Nanobody design against a Capnocytophaga helix-turn-helix protein

The target is a DNA-binding helix-turn-helix protein from Capnocytophaga, possibly a single domain of it.

Target sequence: MNNNEILERIKKIRNLRGVKQEYIALQMGMSQSTYSKIENGNQKLTFEVIEKIADVLNIPINHLTQKGIQIIL

Starting nanobody, numbered sequentially: QVQLQESGGGLVQAGGSLRLSCAASGYTYGLSNYGWYRQAPGKEREFVAAILGSGSTSYADSVKGRFTISRDNAKNTVYLQMNSLKPEDTAVYYCAAVDSGGRLEIYWGQGTQVTVSS

In silico complex, binder last:
């Protein structure tokens, strides 16, 4: 999958669970503005960052990265 | 529940130092990551510093080299040592902690006022 598709899944899952960007940012040790830049595609999305986000959201990483997977929440 | 109590704020002259404390009490199981935030009148709350359960720390650019976050796990307390204070550091300082449980929420303290006079 490309990064834009991964970011859209992250946004969907975060919104469906009612999770604020500030929560994820604190769990990752960064400012909310830095996390927002990542989530909106204004900063590089590395595999390590995807792994951390999946861990914070408590989902398998393949829910973010695998083509054709259905997101069930 | 979780309660966060900030202390150590006050009035200090520019160039001075203060040490803020944040004591966590109540059901603190699972609290591992803490942050300090601040809000000046008429401005949005902004990130100051974070300390993770791993011990890793991070800082806003405006405070790097002047502020140090640390923790004492035996006391469930997080500290913010603020050196070389400037009038621009004047704000209400808030402690925050995140619950690793299923609620996915940030817990906030009530805030402590820091006023830096020129």
């Amino acid at each position: 999958m490309n990064n834009n598709e991964i970011l859209e899944r992250i946004k969907k899952i975060r919104n469906l669970r009612g999770v604020k960007q500030e929560y994820i940012a604190l769990q990752m040790g960064m400012s909310q503005s830095t996390y927002s830049k990542i989530e909106n595609g204004n900063q590089k999305l590395t595999f390590e960052v995807i792994e951390k986000i999946a861990d914070v959201l408590n989902i398998p990483i393949n829910h973010l990265t695998q083509k054709g997977i259905q997101i069930i929440l | 529940q979780v309660q966060l109590q900030e202390s150590g704020g006050g009035l200090v002259q520019a160039g001075g130092s203060l040490r803020l404390s944040c004591a966590a009490s109540g059901y603190t199981y699972g609290l591992s990551n803490y942050g300090w935030y601040r809000q000046a009148p008429g401005k949005e709350r902004e990130f100051v510093a974070a300390i993770l359960g791993s011990g890793s720390t991070s800082y806003a650019d405006s405070v790097k080299g002047r502020f140090t976050i640390s923790r004492d796990n035996a006391k469930n307390t997080v500290y913010l040592q603020m050196n070389s204070l400037k009038p621009e550091d004047t704000a209400v300082y808030y402690c925050a902690a995140v619950d690793s449980g299923g609620r996915l929420e940030i817990y906030w303290g009530q805030g402590t006022q820091v006023t830096v006079s020129s």

All structures and outcomes here are computed predictions, not laboratory measurements.

What happens when the binder takes N33Y, D99L and I106V together? N33 in CDR1 hydrogen-bonds to the target's Q27, backbone included. In CDR3, D99 grazes the target's Y23 and Q27, and I106 rests against E22 and Y23.

Result: Predicted binding is much weaker than for the starting design, which remains the running best. The variant has no reliable placement on the target. Losing the N33 hydrogen bonds may matter, but this step cannot separate the replacements.

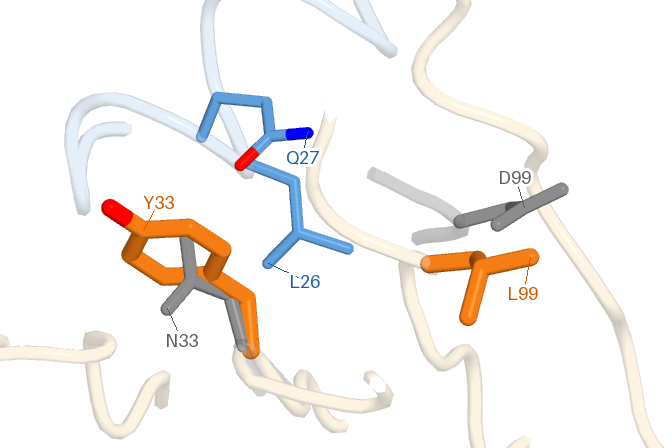
N33Y and D99L overlaid on the earlier pose near target L26 and Q27, with old side chains gray, new ones orange and target residues blue. Dashes in these pictures mark polar contacts in a single prediction; a bond that most other predictions lack is treated as absent in the text.

How does V98F fare? The binder's V98, in CDR3, sits against Y23, L26 and Q27 on a target helix.

Result: Computed binding goes down sharply, and the model cannot settle on a pose. Phenylalanine is hydrophobic like valine, but its ring probably needs more room than this spot offers.

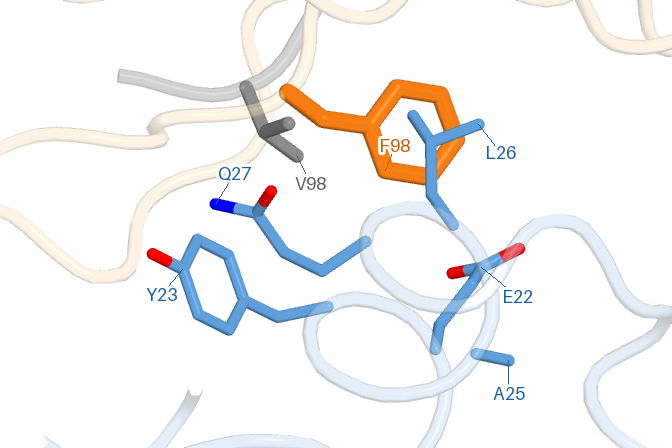
V98F overlaid on the earlier pose, with target E22, Y23, A25, L26 and Q27.

What does L104G do in CDR3, where the binder's leucine lies against the target's V19 and Y23?

Result: Predicted binding is far weaker, with no dependable pose. Glycine removes the side chain and loosens the loop, suggesting that this patch needs nonpolar cover.

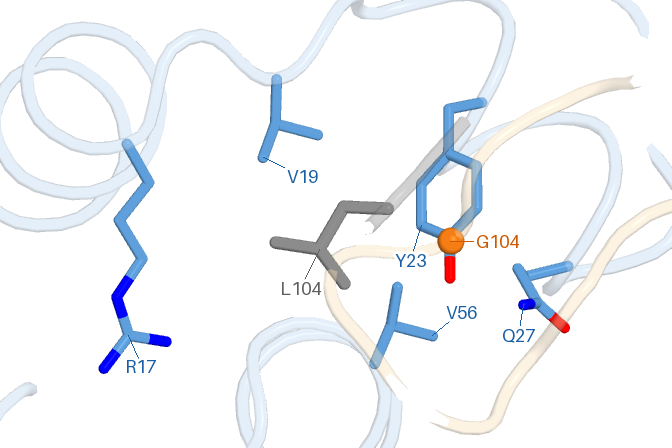
L104G overlaid on the earlier pose, with target R17, V19, Y23, Q27 and V56.

What follows from D99H, at the CDR3 aspartate that only brushes the target's Y23 and Q27?

Result: Computed binding goes up, and this variant becomes the running best. The binder gains backbone hydrogen bonds from H99 to the target's Q27 and from R103 to the target's Y23. Since both use the backbone, the gain may come from how the loop sits.

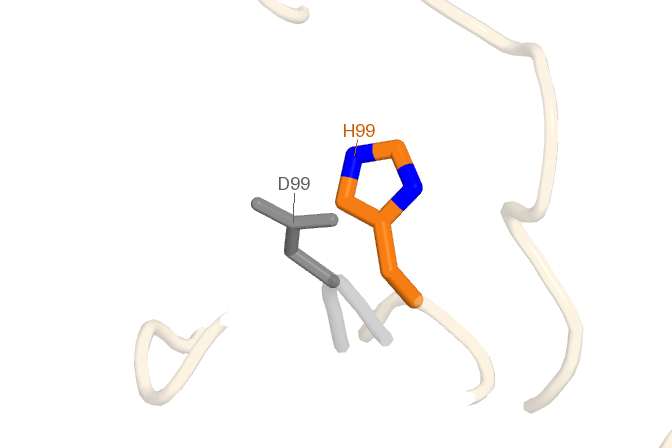
D99H, with no target residue close enough to be drawn.

What about V98L, which lengthens the binder side chain meeting the target's Y23, L26 and Q27?

Result: Computed binding goes down steeply, and the placement becomes uncertain. Leucine adds only one carbon, so together with V98F this points to a tight space.

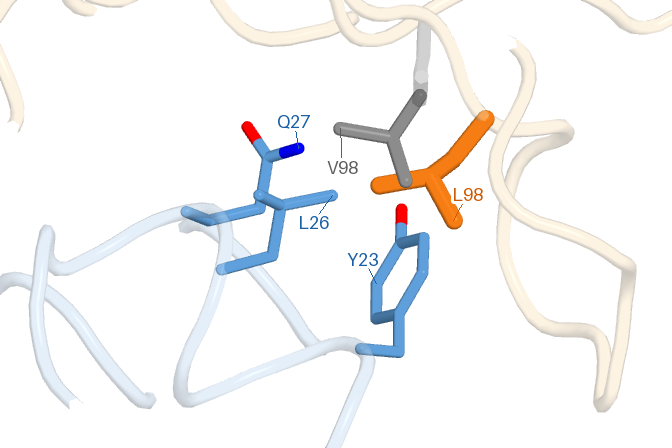
V98L with target Y23, L26 and Q27.

How do Y34I, A50L and R103T act together? The binder's Y34 in CDR1 skims the target's L26, A50 in CDR2 skims L26 and G29, and R103 bonds through its backbone to Y23.

Result: Predicted binding is much weaker, and no trustworthy pose emerges. Leucine could crowd position 50, though the other replacements could equally be responsible.

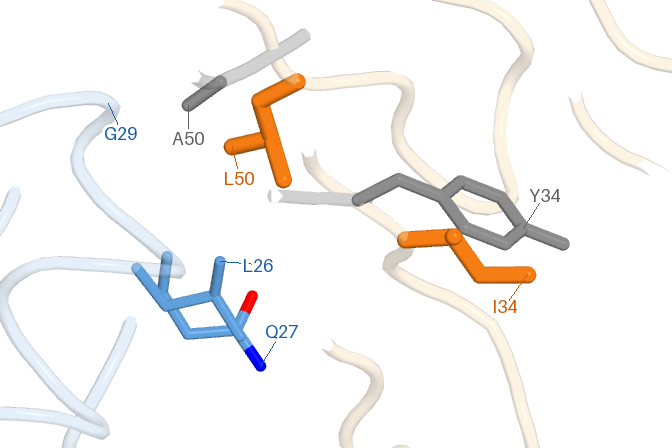
A50L and Y34I with target L26, Q27 and G29.

What comes of G30S, S58Y and H99E? The binder's G30 in CDR1 has no lasting target contact, S58 in CDR2 hydrogen-bonds to the backbone of the target's G29, and H99 has its backbone bond to Q27.

Result: There is a large drop in computed binding, with the pose unresolved. Tyrosine probably cannot reproduce serine's short-range bond, but that replacement is not tested alone.

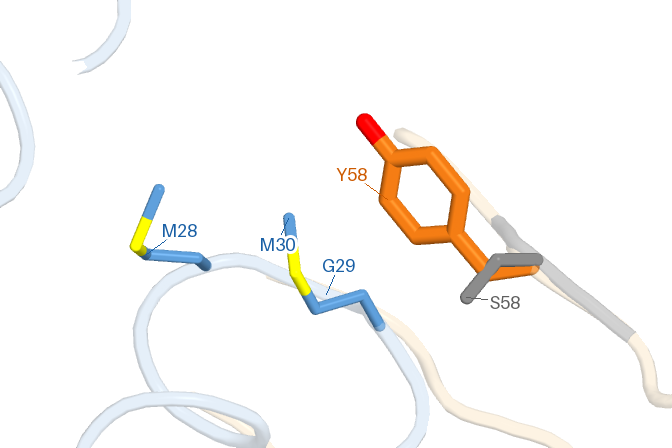
S58Y overlaid on the earlier pose, with target M28, G29 and M30.

What is the effect of L52H, H99S and R103I? The binder's L52 in CDR2 leans on the target's M28 and G29, while H99 and R103 make backbone bonds to Q27 and Y23 respectively.

Result: Predicted binding is far weaker, and the model cannot place the binder with confidence. A more polar residue at 52 or a reshaped CDR3 could each explain it.

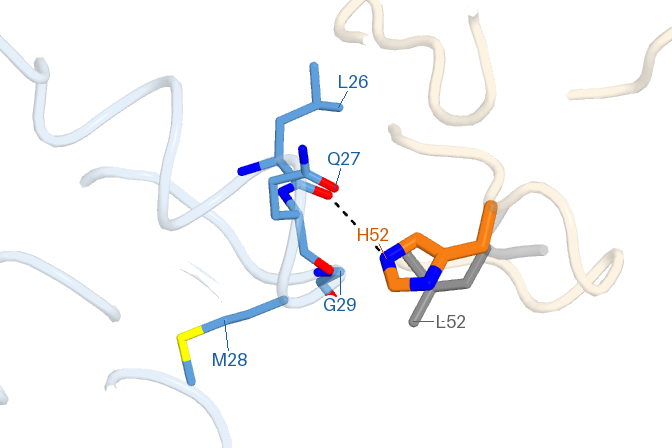
L52H with target L26, Q27, M28 and G29.

Does S100G change anything, given that this CDR3 serine makes only glancing contact with the target's Q27?

Result: Computed binding goes down. G100 has no steady contact with the target. So little contact is lost that added loop flexibility may be part of the reason.

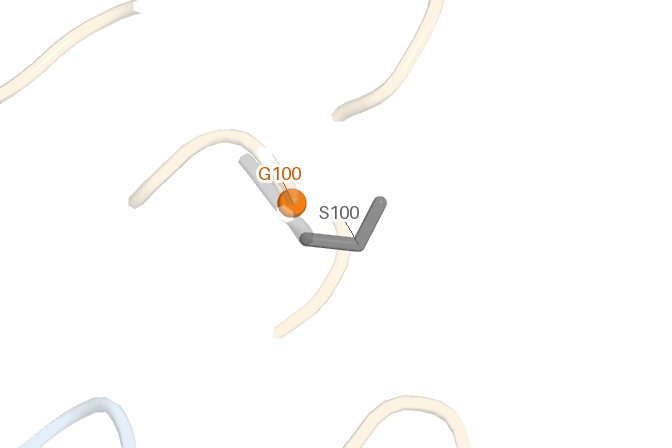
S100G, with no target residue close enough to be drawn.

How does V98P play out at the binder position facing the target's Y23, L26 and Q27?

Result: Predicted binding is stronger, and V98P joins D99H in the running best. Proline keeps valine's contacts, and the binder's Y37 and I106 now pack against the target's L26. The H99 backbone bond moves from Q27 to Y23, while R103 loses its bond to Y23 and N33 its bond to the Q27 backbone. A compact, rigid ring probably fits the space and steadies CDR3, outweighing those losses.

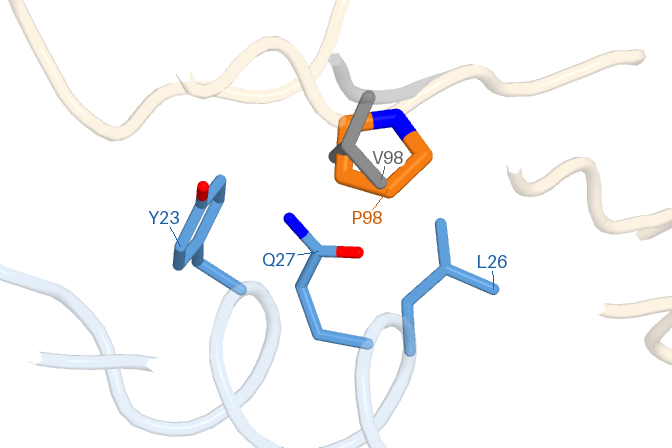
V98P with target Y23, L26 and Q27.

What happens with P98E, which puts an acid where the binder's proline meets the target's Y23, L26 and Q27?

Result: Computed binding goes down heavily, leaving no clear pose. Glutamate is long and charged, likely a poor match for a snug, largely nonpolar spot.

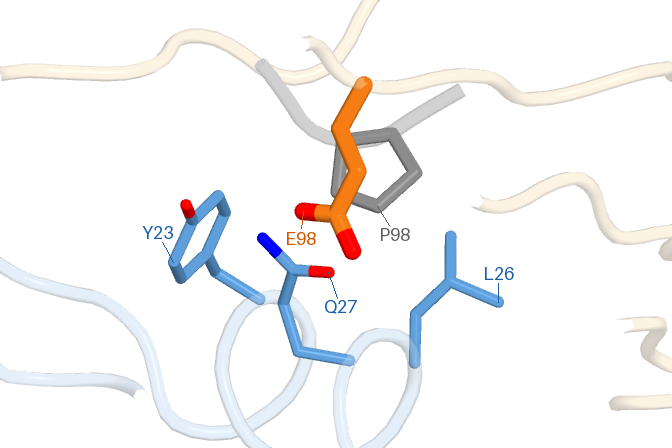
P98E overlaid on the earlier pose, with target Y23, L26 and Q27.

What does A50W bring, where the binder's alanine lightly touches the target's L26 and G29?

Result: Predicted binding is much weaker, and the docking is unreliable. Light contact need not mean spare room, and tryptophan probably collides with the target as its helix gives way to a loop.

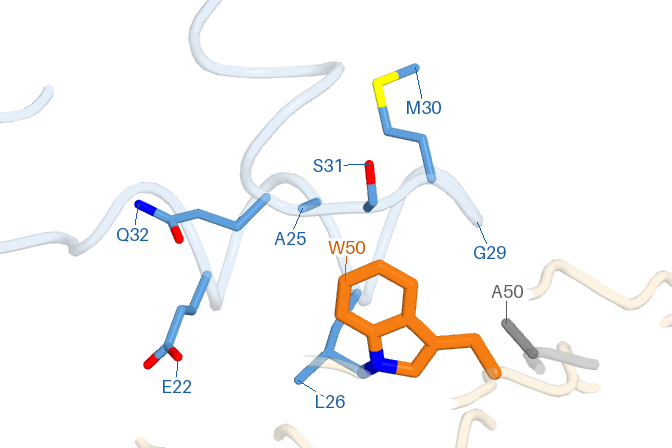
A50W with target E22, A25, L26, G29, M30, S31 and Q32.

How do G53W, P98V and L104I fare? The binder's G53 in CDR2 has no regular target contact, P98 sits against the target's Y23, L26 and Q27, and L104 covers V19 and Y23.

Result: Computed binding goes down a long way, without a settled pose. Returning to valine presumably gives up proline's gain, but valine allowed docking earlier, so G53W or L104I probably contributes.

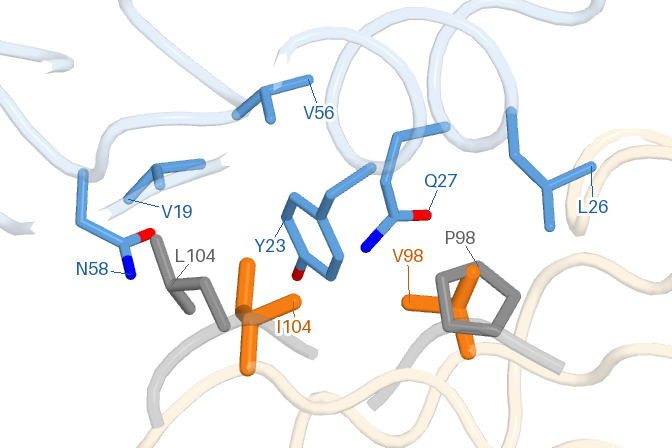
L104I and P98V overlaid on the earlier pose, with target V19, Y23, L26, Q27, V56 and N58.

What about S100L, at the binder serine that now grazes the target's Y23, Q27 and N58?

Result: Predicted binding is far weaker. Leucine finds no steady contact, the binder's Y37 loses its packing on the target's L26, and H99 loses its backbone bond to Y23. The bulkier side chain seems to disturb the loop's seating. With S100G, this suggests a preference for something small and polar.

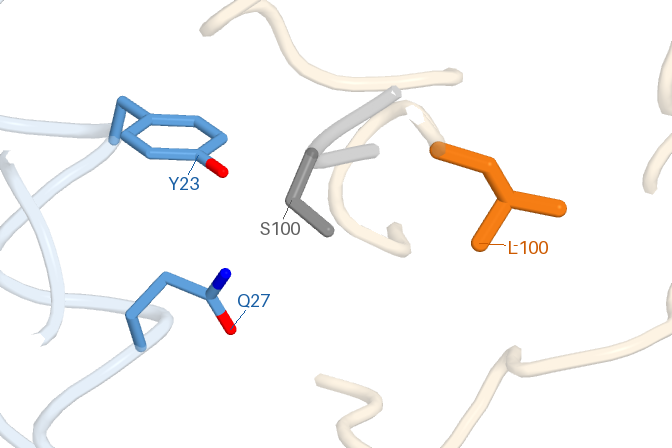
S100L with target Y23 and Q27.

What does N33Y do alone, replacing the binder asparagine that still hydrogen-bonds to the target's Q27?

Result: Computed binding goes down sharply, with no credible pose. Tyrosine is probably too large to stand in for the short amide. This replacement may also account for the drop in the first step.

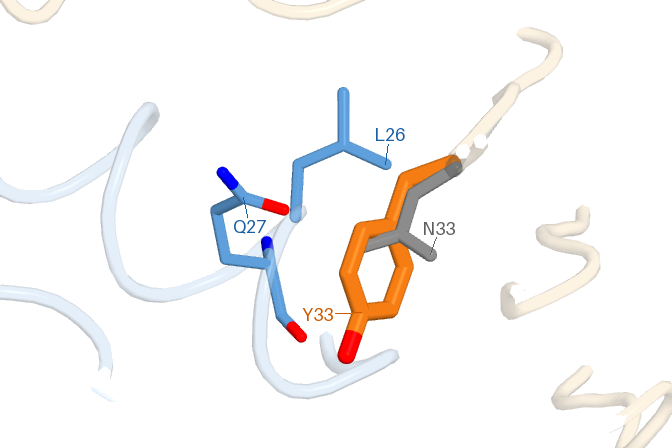
N33Y overlaid on the earlier pose, with target L26 and Q27.

What follows from L52I, P98D and L104I? The binder's L52 rests on the target's G29, P98 on Y23, L26 and Q27, and L104 on V19 and Y23.

Result: Predicted binding is much weaker, and the binder's position is left uncertain. The acid at 98 is a plausible cause given P98E, though neither isoleucine can be cleared.

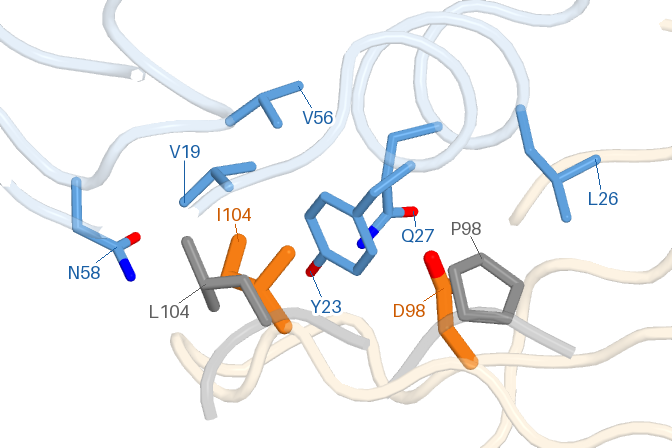
L104I and P98D overlaid on the earlier pose, with target V19, Y23, L26, Q27, V56 and N58.

How do G30S, H99D and L104F act together? The binder's G30 makes no consistent target contact, H99 bonds through its backbone to the target's Y23, and L104 lies on V19 and Y23.

Result: Computed binding goes up, and all three enter the running best. F104 keeps leucine's contacts and reaches the target's L57. The restored D99 makes backbone bonds to Y23 and Q27, while S30 still has no steady contact. The binder's A50 now packs against the target's G29, L52 against M28, and S100 hydrogen-bonds to Q27. The aromatic ring may cover its patch more fully, but no replacement can be credited alone.

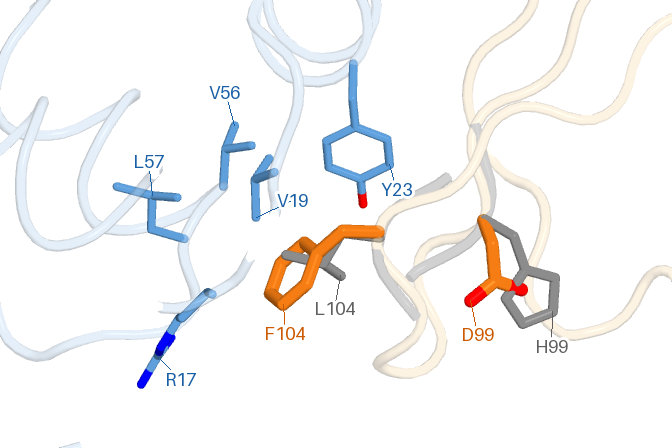
L104F and H99D with target R17, V19, Y23, V56 and L57.

What is the effect of E105I, at a CDR3 glutamate that just brushes the target's Y23?

Result: Predicted binding is about the same, and the running best keeps E105. Isoleucine touches Y23 just as lightly, so this side chain probably contributes little.

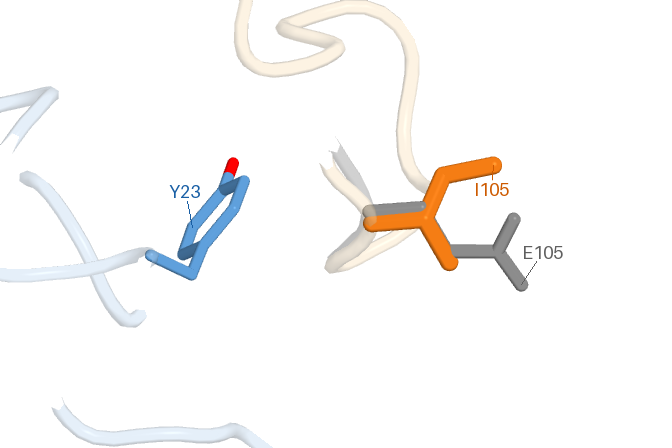
E105I with target Y23.

What does L52N do, where the binder's leucine packs against the target's M28?

Result: Computed binding goes down. Asparagine has no lasting contact with the target. It is close to leucine in size but polar, so the loss of nonpolar packing is the likely reason.

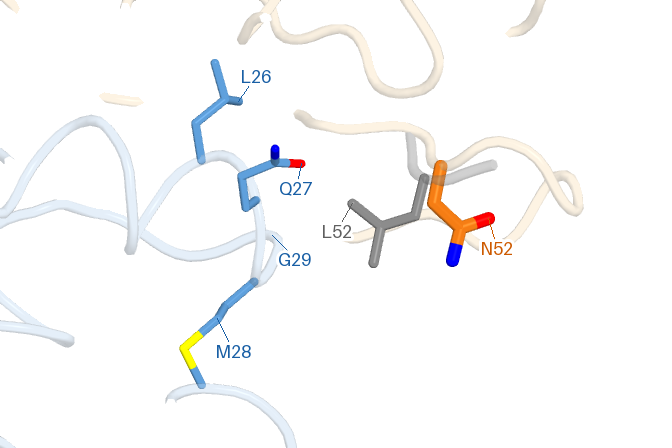
L52N with target L26, Q27, M28 and G29.

The best design overall comes from the G30S, H99D and L104F step. It differs from the start by G30S, V98P and L104F, has a confidently modelled interface, and is predicted to bind far more strongly.

Final sequence: QVQLQESGGGLVQAGGSLRLSCAASGYTYSLSNYGWYRQAPGKEREFVAAILGSGSTSYADSVKGRFTISRDNAKNTVYLQMNSLKPEDTAVYYCAAPDSGGRFEIYWGQGTQVTVSS

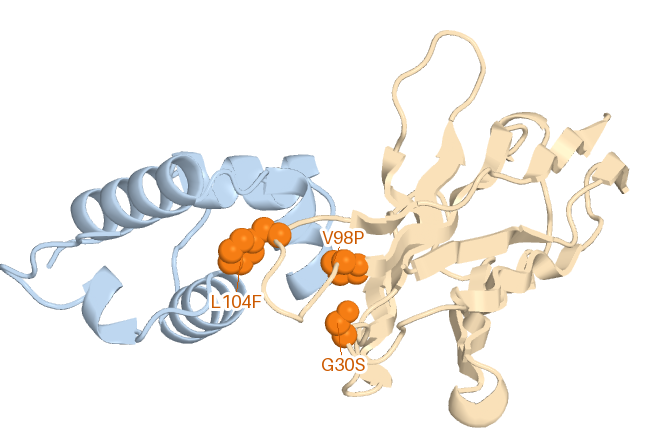
The final complex, with the target pale blue, the binder pale orange and side chains that differ from the start as orange spheres.

The predictions favor a binder that closely covers the target's helix face at E22, Y23, L26 and Q27. Binder position 98 needs a compact nonpolar residue, with proline the best tried. Position 104 needs a sizeable hydrophobic one, and phenylalanine there spans the target's V19, Y23 and L57. The target's Q27 suits small polar partners, asparagine at 33 and serine at 100. Position 99 bonds through its backbone, with either aspartate or histidine.

At the target's M28 and the following loop, the favored binder has leucine at 52, a small residue at 50 and serine at 58 bonding to the G29 backbone. Other binder contacts, never varied alone, include Y37 on the target's L26, I106 on E22, Y23 and L26, F47 on M30 and S31, and W108 and a salt bridge from R45 at E22.

The predictions argue against bulk at binder positions 33, 50, 98 and 100, an acid at 98, glycine at 100 or 104, and a polar residue at 52.